Edits to a minibinder against a bacterial DUF86 domain-containing protein

Target, the DUF86 domain-containing protein: MINGVILNKFSVMDEILTELKSLGQITTAQLDQDWKVRRAIERNLQILTEIVTDVCQRLISLSKQSPATTGADAINRCVAIGALSSPEPYRKMIQFRNFIVHRYEKVDTAILVEIINRRLSDFEAFREEISRYVYRMENT

Starting binder, 63 residues: MTVREEILDEIESFEYVANAFAQVIAESEGGDLSEEDFEDMMDYLASLHKDLMDSIKSKLENQ

Computed backbone of the complex, before any changes:
């Protein structure tokens, strides 16, 4: 069921966002001192970006297109079909993973802090835009 | 945590971002990054740099 798959992914997203918000404001020193918290943040943000990419790929598939080749391509295509209003901030939500994979340590800390302190609302905006698009598709 | 402490932490993050530009350029010159990855990473650093600067300015303006 199309709506059910997206709703399940958004349920997981909401749970993760609740947990990440419970951290409150964090600092670079806190993450440098607590590897368990750092790993939990990295894991949870990875899952959030996978949900964003998976949802976009599903909408692209429903639009009878071949799968997007990258996460950024998936975002751009969701803008083109009208599911998202703009490619930013959603492309940035996915792009940070390259830093984590390449292990830039100090800037990785800055990225994680920035996302937790100031960018979690981007995931909420994504969910709201996609939810409105799906509702329009199913009720028009 | 005080607004002063938040600003100081953001300044530290800003320094990390500035240093990362050089690291990404060096990895690209060493052949360790595809052209696409290099462009994405540089774009992300520029965006993060701007976001940190805007946050610091906003906090200073609200003092």
């Amino acid at each position: 069921m199309i709506n059910g798959v997206i709703l399940n992914k958004f349920s997981v997203m909401d749970e993760i966002l609740t947990e990440l918000k419970s951290l409150g404001q964090i600092t670079t020193a806190q993450l440098d001192q607590d590897w368990k918290v750092r790993r939990a943040i990295e894991r949870n943000l990875q899952i959030l970006t996978e949900i964003v990419t998976d949802v976009c790929q599903r909408l692209i598939s429903l639009s009878k297109q071949s799968p997007a080749t990258t996460g950024a391509d998936a975002i751009n295509r969701c803008v083109a079909i009208g599911a998202l209003s703009s490619p930013e901030p959603y492309r940035k939500m996915i792009q940070f993973r390259n830093f984590i994979v390449h292990r830039y340590e100090k800037v990785d800390t800055a990225i994680l802090v920035e996302i937790i302190n100031r960018r979690l609302s981007d995931f909420e905006a994504f969910r709201e835009e996609i939810s409105r698009y799906v509702y329009r598709m199913e009720n028009t | 945590m005080t607004v002063r402490e938040e600003i100081l932490d953001e300044i530290e993050s800003f320094e990390y971002v500035a240093n990362a530009f050089a690291q990404v350029i060096a990895e690209s010159e060493g052949g360790d990054l595809s052209e696409e990855d290099f462009e994405d990473m540089m774009d992300y650093l520029a965006s993060l740099h701007k976001d940190l600067m805007d946050s610091i300015k906003s906090k200073l303006e609200n003092q």

The site was largely helical. The binder's first helix ran from target Thr27 and Thr28, past Ala110 and Val107, to Tyr104. Its second helix covered a hydrophobic patch formed by target Phe96, Phe99 and Ile111, with charged residues including Lys92, Glu114 and Arg118 nearby.

All structures and outcomes were computed, and the statements about binding reflect predicted interface quality without experimental support. Each design was made from the best one so far, the incumbent, which at first was the starting binder.

1. Val17→Tyr/Ser47→Glu changed a first-helix valine that grazed target Val107 and a second-helix serine that rested against target Lys92. The pair probably impaired binding severely. No reliable complex emerged, and the incumbent stayed. Tyrosine may have crowded the interface, outweighing any attraction between glutamate and lysine.

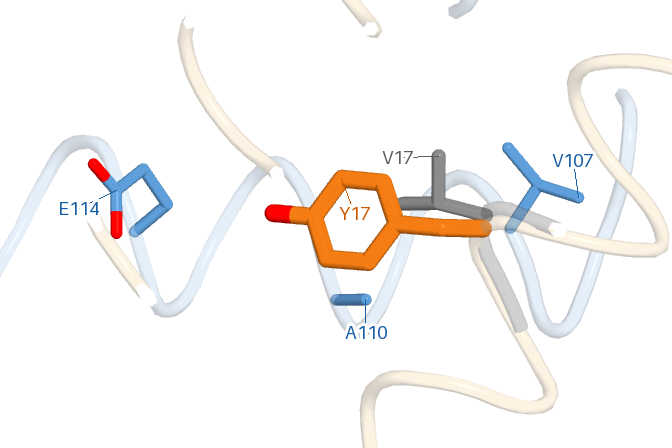
Val17→Tyr, with the old side chain in gray, the new one in orange and target Val107, Ala110 and Glu114 in blue. Dashes in these pictures mark polar contacts in a single prediction; only those that persist from model to model count as bonds in the text.

2. Asp9→Gln/Ala20→Phe altered the first helix, where the aspartate touched target Thr27 and hydrogen-bonded to Thr28, including its backbone, and the alanine met target Val107. Relative to the incumbent, this design probably bound far worse. It could not be placed with confidence. Glutamine may have overreached the threonine, or phenylalanine may have lacked room.

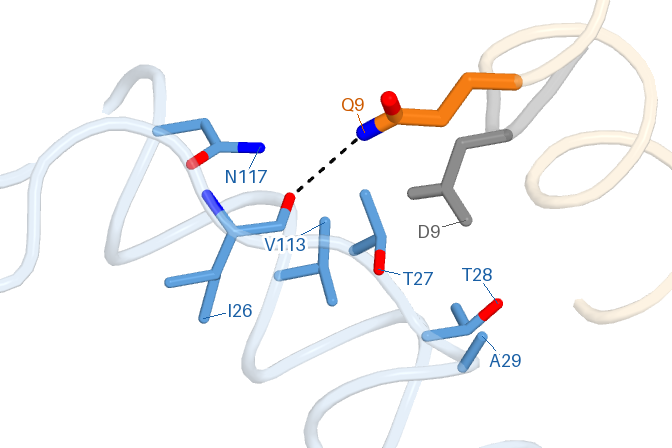
Asp9→Gln beside target Thr27, Thr28 and Ala29.

3. Tyr16→Thr/Leu48→Ala shortened a side chain on each helix. The tyrosine had contacted target Thr28, Lys106 and Ala110, and the leucine target Ile111 and Glu114. Checked in silico, the pair looked like a large downgrade. The binding geometry became uncertain, plausibly because less nonpolar surface could be buried.

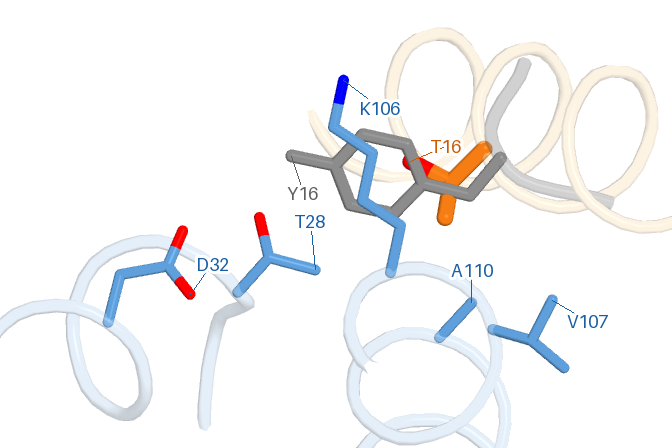
Tyr16→Thr near target Thr28, Lys106 and Ala110.

4. Glu36→Leu/Asp40→Tyr replaced two second-helix acids, the first brushing target Thr70 and the second target Arg91, Gln95 and Asn98. The variant was expected to bind much less tightly than the incumbent. No dependable pose was found. These polar target residues may have been poor partners for more hydrophobic side chains.

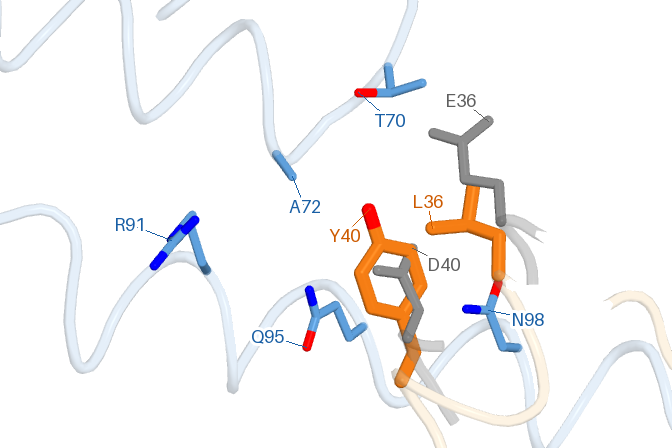
Glu36→Leu/Asp40→Tyr with target Thr70, Arg91, Gln95 and Asn98.

5. Leu48→Val/Asp51→Ala trimmed the leucine lying against target Ile111 and Glu114. It also removed a second-helix aspartate that sat near the like-charged target Glu114, formed a backbone hydrogen bond with Arg118 and made a salt bridge to Arg119. Predicted binding weakened, and the incumbent was retained. Binder Val48 reached target Glu114 but not Ile111, and binder Ala51 made only glancing contacts. Binder Ser13 and Ser55 also lost their packing. A new salt bridge from binder Asp40 to target Arg91 and hydrogen bonds from binder Ser47 to target Arg119 apparently did not compensate.

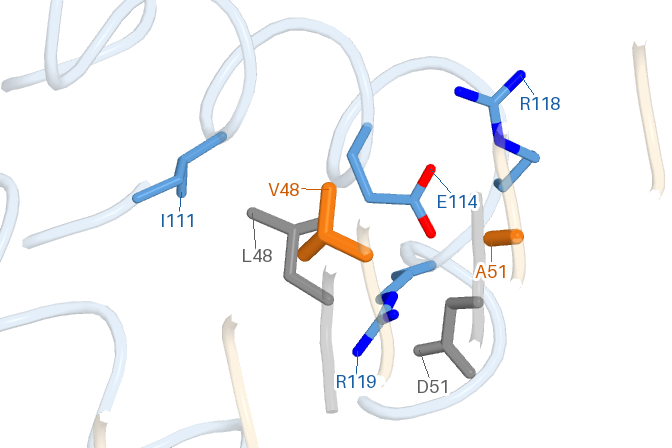
Leu48→Val/Asp51→Ala with target Ile111, Glu114, Arg118 and Arg119.

6. Glu10→Asp/Ser13→Pro changed a first-helix glutamate that scarcely reached target Arg118 and a serine set against target Ala110. Predicted affinity sank far below the incumbent's. The complex was not confidently modelled. Proline lacks the backbone amide hydrogen that a helix uses, so distortion of the helix was a likely cause.

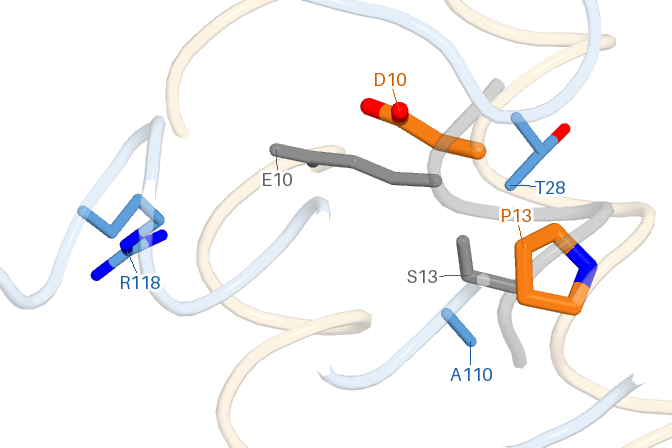
Glu10→Asp/Ser13→Pro near target Thr28, Ala110 and Arg118.

7. Val17→Trp/Glu27→Ser replaced the valine skimming target Val107 and a first-helix glutamate that lay against target Tyr104 and hydrogen-bonded to it. The edits were predicted to impair binding greatly. No trustworthy arrangement resulted. Tryptophan may have been too bulky, and serine too short to keep the hydrogen bond.

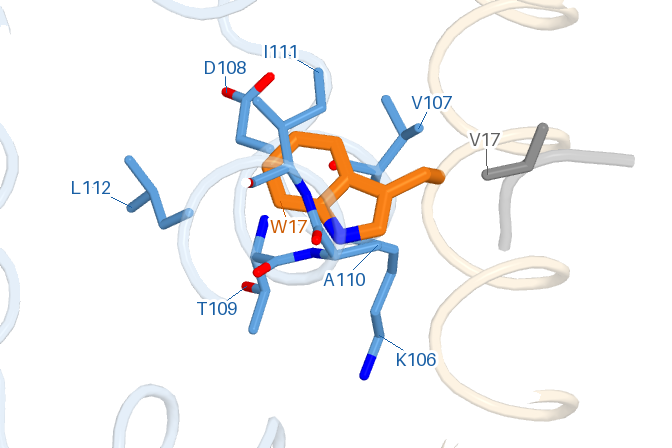
Val17→Trp laid onto the earlier design's pose, with target Val107, Ala110 and Ile111.

8. Tyr16→Phe/Met41→Gly took the hydroxyl from the ring contacting target Thr28, Lys106 and Ala110, and removed a second-helix side chain nestled among target Asn98, Phe99, His102 and Tyr104. Relative to the incumbent, modelled binding was far worse. The binder had no well-defined placement. Glycine probably left a cavity and may have loosened the helix.

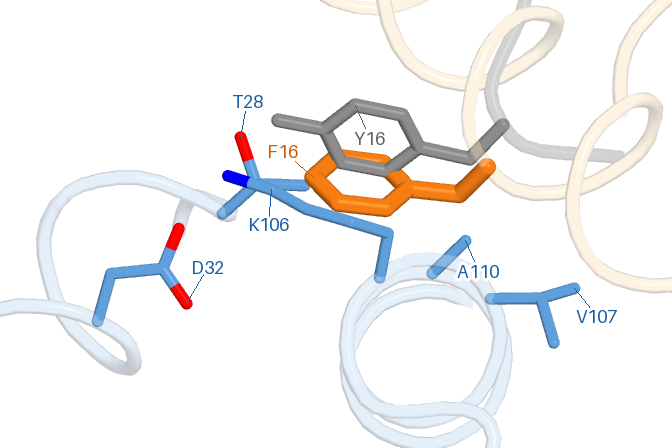
Tyr16→Phe laid onto the earlier design's pose, with target Thr28, Lys106 and Ala110.

9. Asp37→Asn/Leu45→Tyr altered the second helix, where the aspartate lightly touched target Asn98 and the leucine leaned on target Phe99. In silico, this looked like a major downgrade. No credible pose remained. A larger, hydroxyl-bearing ring may have fitted poorly against the phenylalanine, although the lost charge could also have mattered.

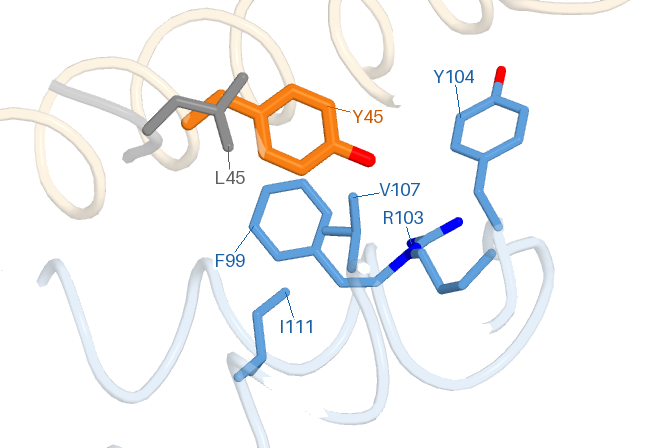
Leu45→Tyr among target Phe99, Tyr104, Val107 and Ile111.

10. Tyr16→Phe/Tyr44→Phe removed a hydroxyl from each helix. The first tyrosine had met target Thr28, Lys106 and Ala110, and the second target Lys92, Gln95, Phe96, Phe99 and Ile111. The variant was expected to bind far less tightly than the incumbent. Its position was unresolved. The contacts did not explain this, since neither hydroxyl had shown a hydrogen bond to the target.

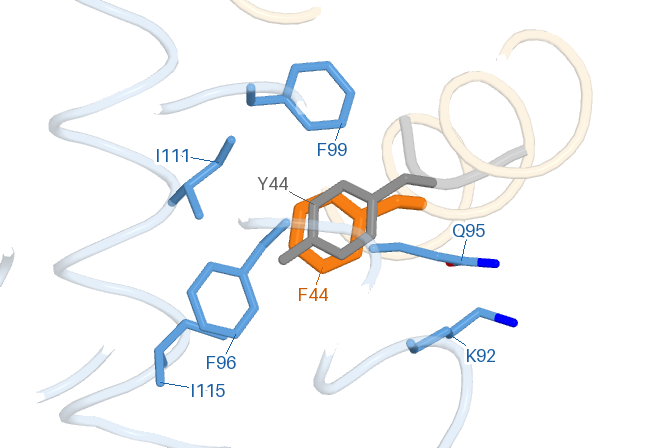
Tyr44→Phe among target Lys92, Gln95, Phe96, Phe99 and Ile111.

11. Tyr16→Asp/Asp37→Glu exchanged the ring against target Thr28, Lys106 and Ala110 for a small acid, and lengthened the acid grazing target Asn98. Predicted binding improved, and this design became the incumbent. Binder Asp16 touched only target Lys106, whose positive charge plausibly suited it. Binder Glu37 hydrogen-bonded to target His102, perhaps through its added reach. Binder Asp40 gained a hydrogen bond to target Gln95, while binder Ser55 lost its packing against target Arg118. Neither edit could be credited alone, but the ring at position 16 was evidently dispensable in this combination.

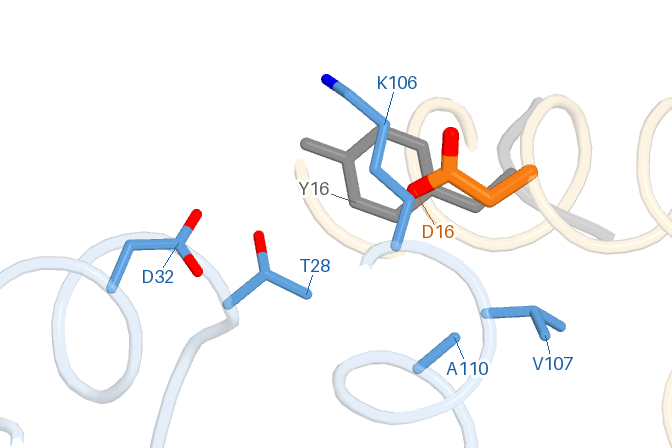
Tyr16→Asp near target Thr28, Lys106 and Ala110.

12. Met41→Leu/Leu45→Ala changed two residues that shared target Phe99, the methionine also touching target Asn98, His102 and Tyr104. Computed affinity fell far below the new incumbent's. No convincing complex formed. Branched leucine may not have followed the contour that flexible methionine did, and alanine probably left the phenylalanine less covered.

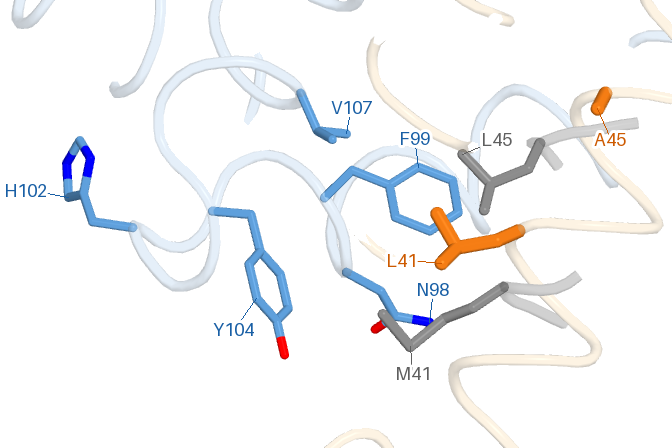
Met41→Leu/Leu45→Ala with target Asn98, Phe99, His102 and Tyr104.

13. Ser13→Gly/Leu48→His replaced the serine on target Ala110 and the leucine on target Ile111 and Glu114. The pair was predicted to impair binding sharply. The docking was unreliable. Polar histidine was probably a poor substitute beside the isoleucine, and glycine offered the alanine no side chain to meet.

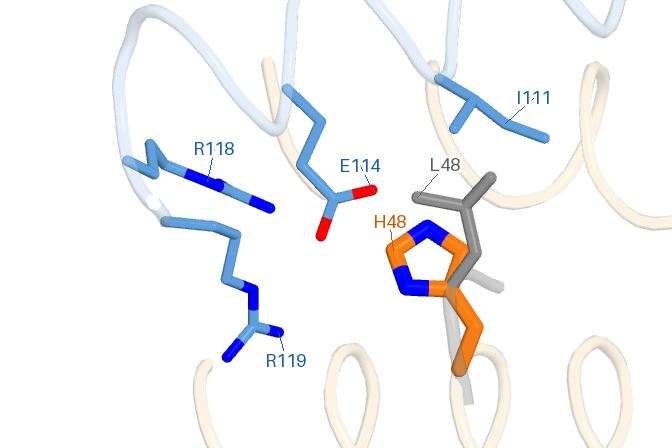
Leu48→His near target Ile111, Glu114, Arg118 and Arg119.

14. Ser13→Met/Ala20→Gly enlarged the residue facing target Ala110 and shrank the one facing target Val107. Relative to the incumbent, the design was predicted to bind better, and both edits were carried forward. Binder Met13 spread across target Thr28, Ala110, Val113 and Glu114, whereas binder Gly20 only brushed target Val107. Binder Glu10 lost a salt bridge to target Arg118, and binder Glu36 a hydrogen bond to target Thr70, but binder Lys59 no longer sat near the like-charged Arg118. Burial of the methionine was a plausible source of the gain, though it was not tested alone.

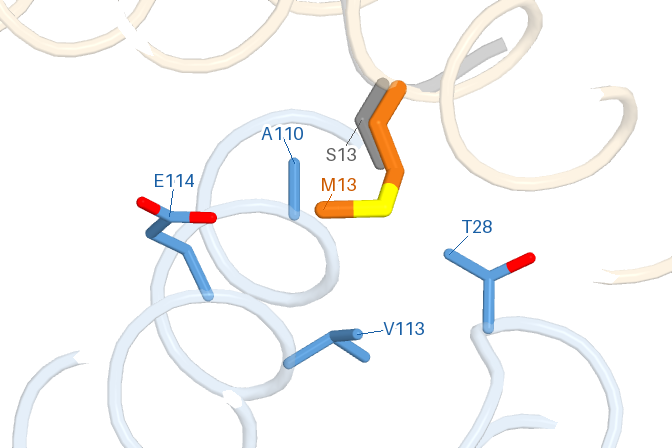
Ser13→Met with target Thr28, Ala110, Val113 and Glu114.

15. Gln23→Met/Glu27→Asp altered two first-helix residues that, in the incumbent, rested on target Tyr104 without hydrogen-bonding to it. Checked in silico, the design looked like an upgrade, and it became the incumbent. Both new side chains kept the contact, and binder Asp27 restored a hydrogen bond to the tyrosine. Methionine may have suited the aromatic ring, while the shorter acid may have been better placed for its hydroxyl.

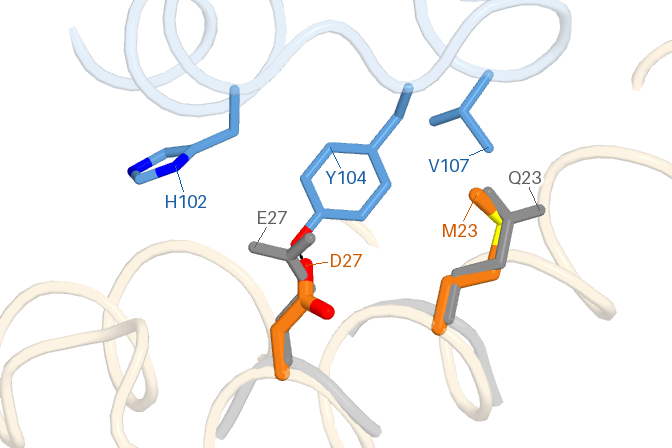
Gln23→Met/Glu27→Asp beside target His102, Tyr104 and Val107.

16. Glu12→Lys/Glu15→Ser changed two first-helix acids, the former just reaching target Thr28 and the latter making no consistent contact. The variant was expected to bind about as well as the incumbent, which was kept. The lysine still only grazed the threonine, and the serine found no steady partner. Both positions were probably too peripheral for charge to matter much.

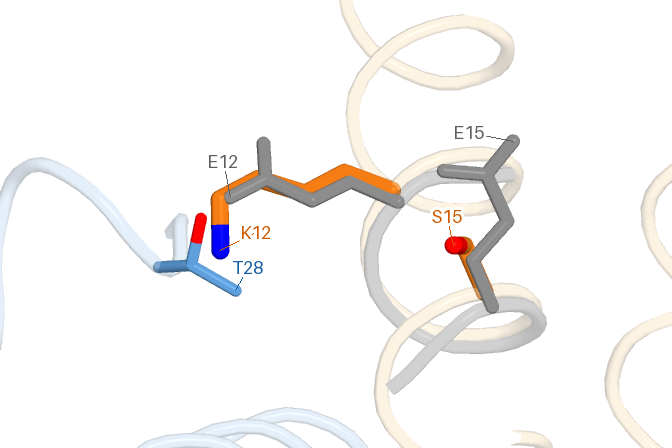
Glu12→Lys/Glu15→Ser with target Thr28.

17. Val24→Lys/Leu48→Val replaced a first-helix valine against target Tyr104 and the leucine against target Ile111 and Glu114. Predicted binding was greatly weakened. No pose could be assigned with confidence. Valine at position 48 had still allowed one in design 5, so a partly buried lysine may have added to the damage, although the surrounding sequences differed.

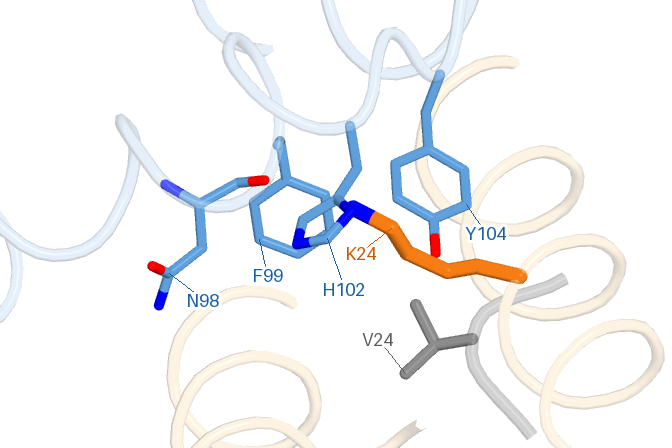
Val24→Lys laid onto the earlier design's pose, with target Phe99, His102 and Tyr104.

18. Gly20→Met/Leu52→Arg changed the glycine next to target Val107 and a second-helix leucine in marginal contact with target Glu114. Modelled affinity dropped far below the incumbent's. The interface was left undefined. Methionine, like phenylalanine earlier, may have been too large for position 20, and arginine may have disturbed the packing between the binder's helices.

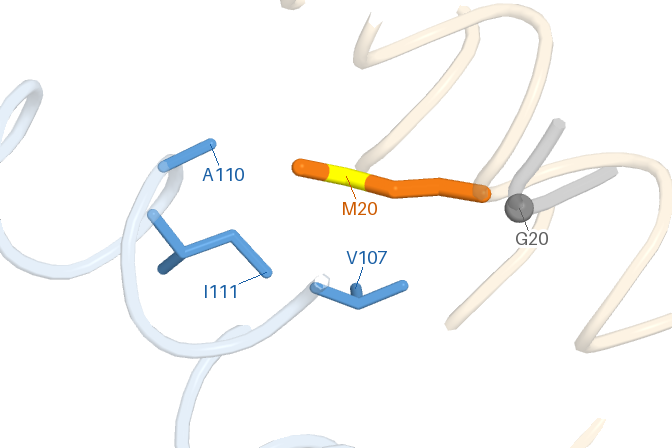
Gly20→Met near target Val107, Ala110 and Ile111.

19. Val17→Arg/Met23→Arg replaced the valine, which by then skimmed target Ala110, and the methionine on target Tyr104. The edits were predicted to impair binding severely, and the incumbent stayed. No reliable complex was obtained. A long, charged side chain at position 17 probably fitted the nonpolar surface poorly, though the loss of methionine could have contributed.

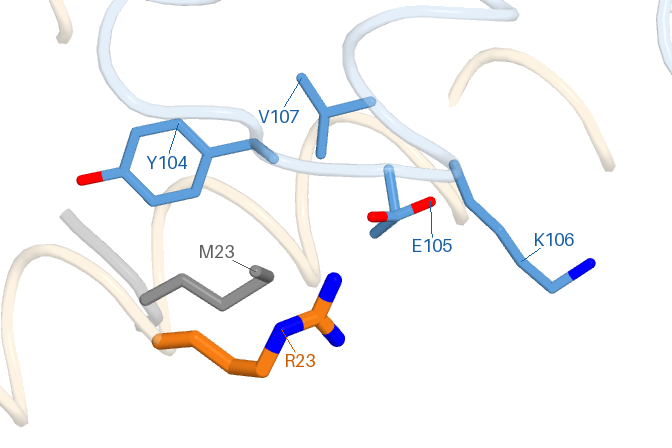
Met23→Arg laid onto the earlier design's pose, with target Tyr104, Glu105, Lys106 and Val107.

The best design overall was design 15: MTVREEILDEIEMFEDVANGFAMVIADSEGGDLSEEEFEDMMDYLASLHKDLMDSIKSKLENQ

It carried Ser13→Met/Tyr16→Asp/Ala20→Gly/Gln23→Met/Glu27→Asp/Asp37→Glu. Its interface was modelled with confidence, and it was predicted to bind far better than the starting binder.

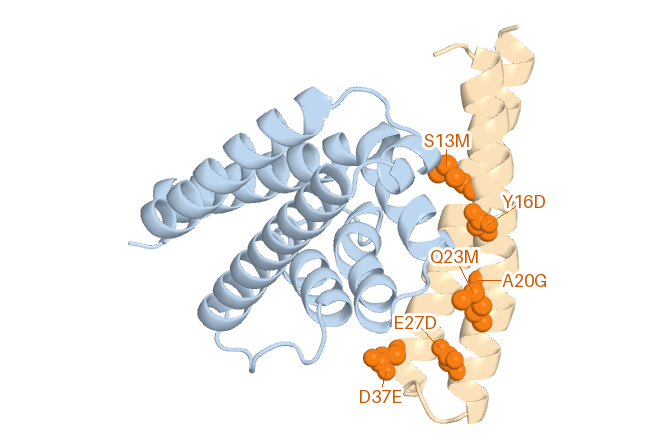
The final complex, with the target in pale blue, the binder in pale orange and the side chains that differ from the start as orange spheres.

The predictions favored keeping a largely hydrophobic core on the binder's second helix: Met41, Tyr44 and Leu45 around target Phe99, and Leu48 against target Ile111. Every design that altered this core fared worse, even with conservative edits. On the first helix they favored methionine at 13 over target Ala110 and Val113, small residues at 17 and 20, and nonpolar side chains at 23 and 24 against target Tyr104.

Around these contacts, the favored design placed binder acids beside polar or basic target residues: Asp9 at Thr28, Asp16 at Lys106, Asp27 at Tyr104, Glu36 at Thr70, Glu37 at His102, Asp40 at Gln95 and Asp43 at Lys92. Binder positions 12 and 15 tolerated the changes tried. Because all edits came in pairs, preferences at single positions remained inferences. Within that limit, the predictions argued against bulk at binder positions 17 and 20, proline or glycine at 13, positive charge at 23 and 24, hydrophobic replacements at 36 and 40, and smaller or more polar residues in the core.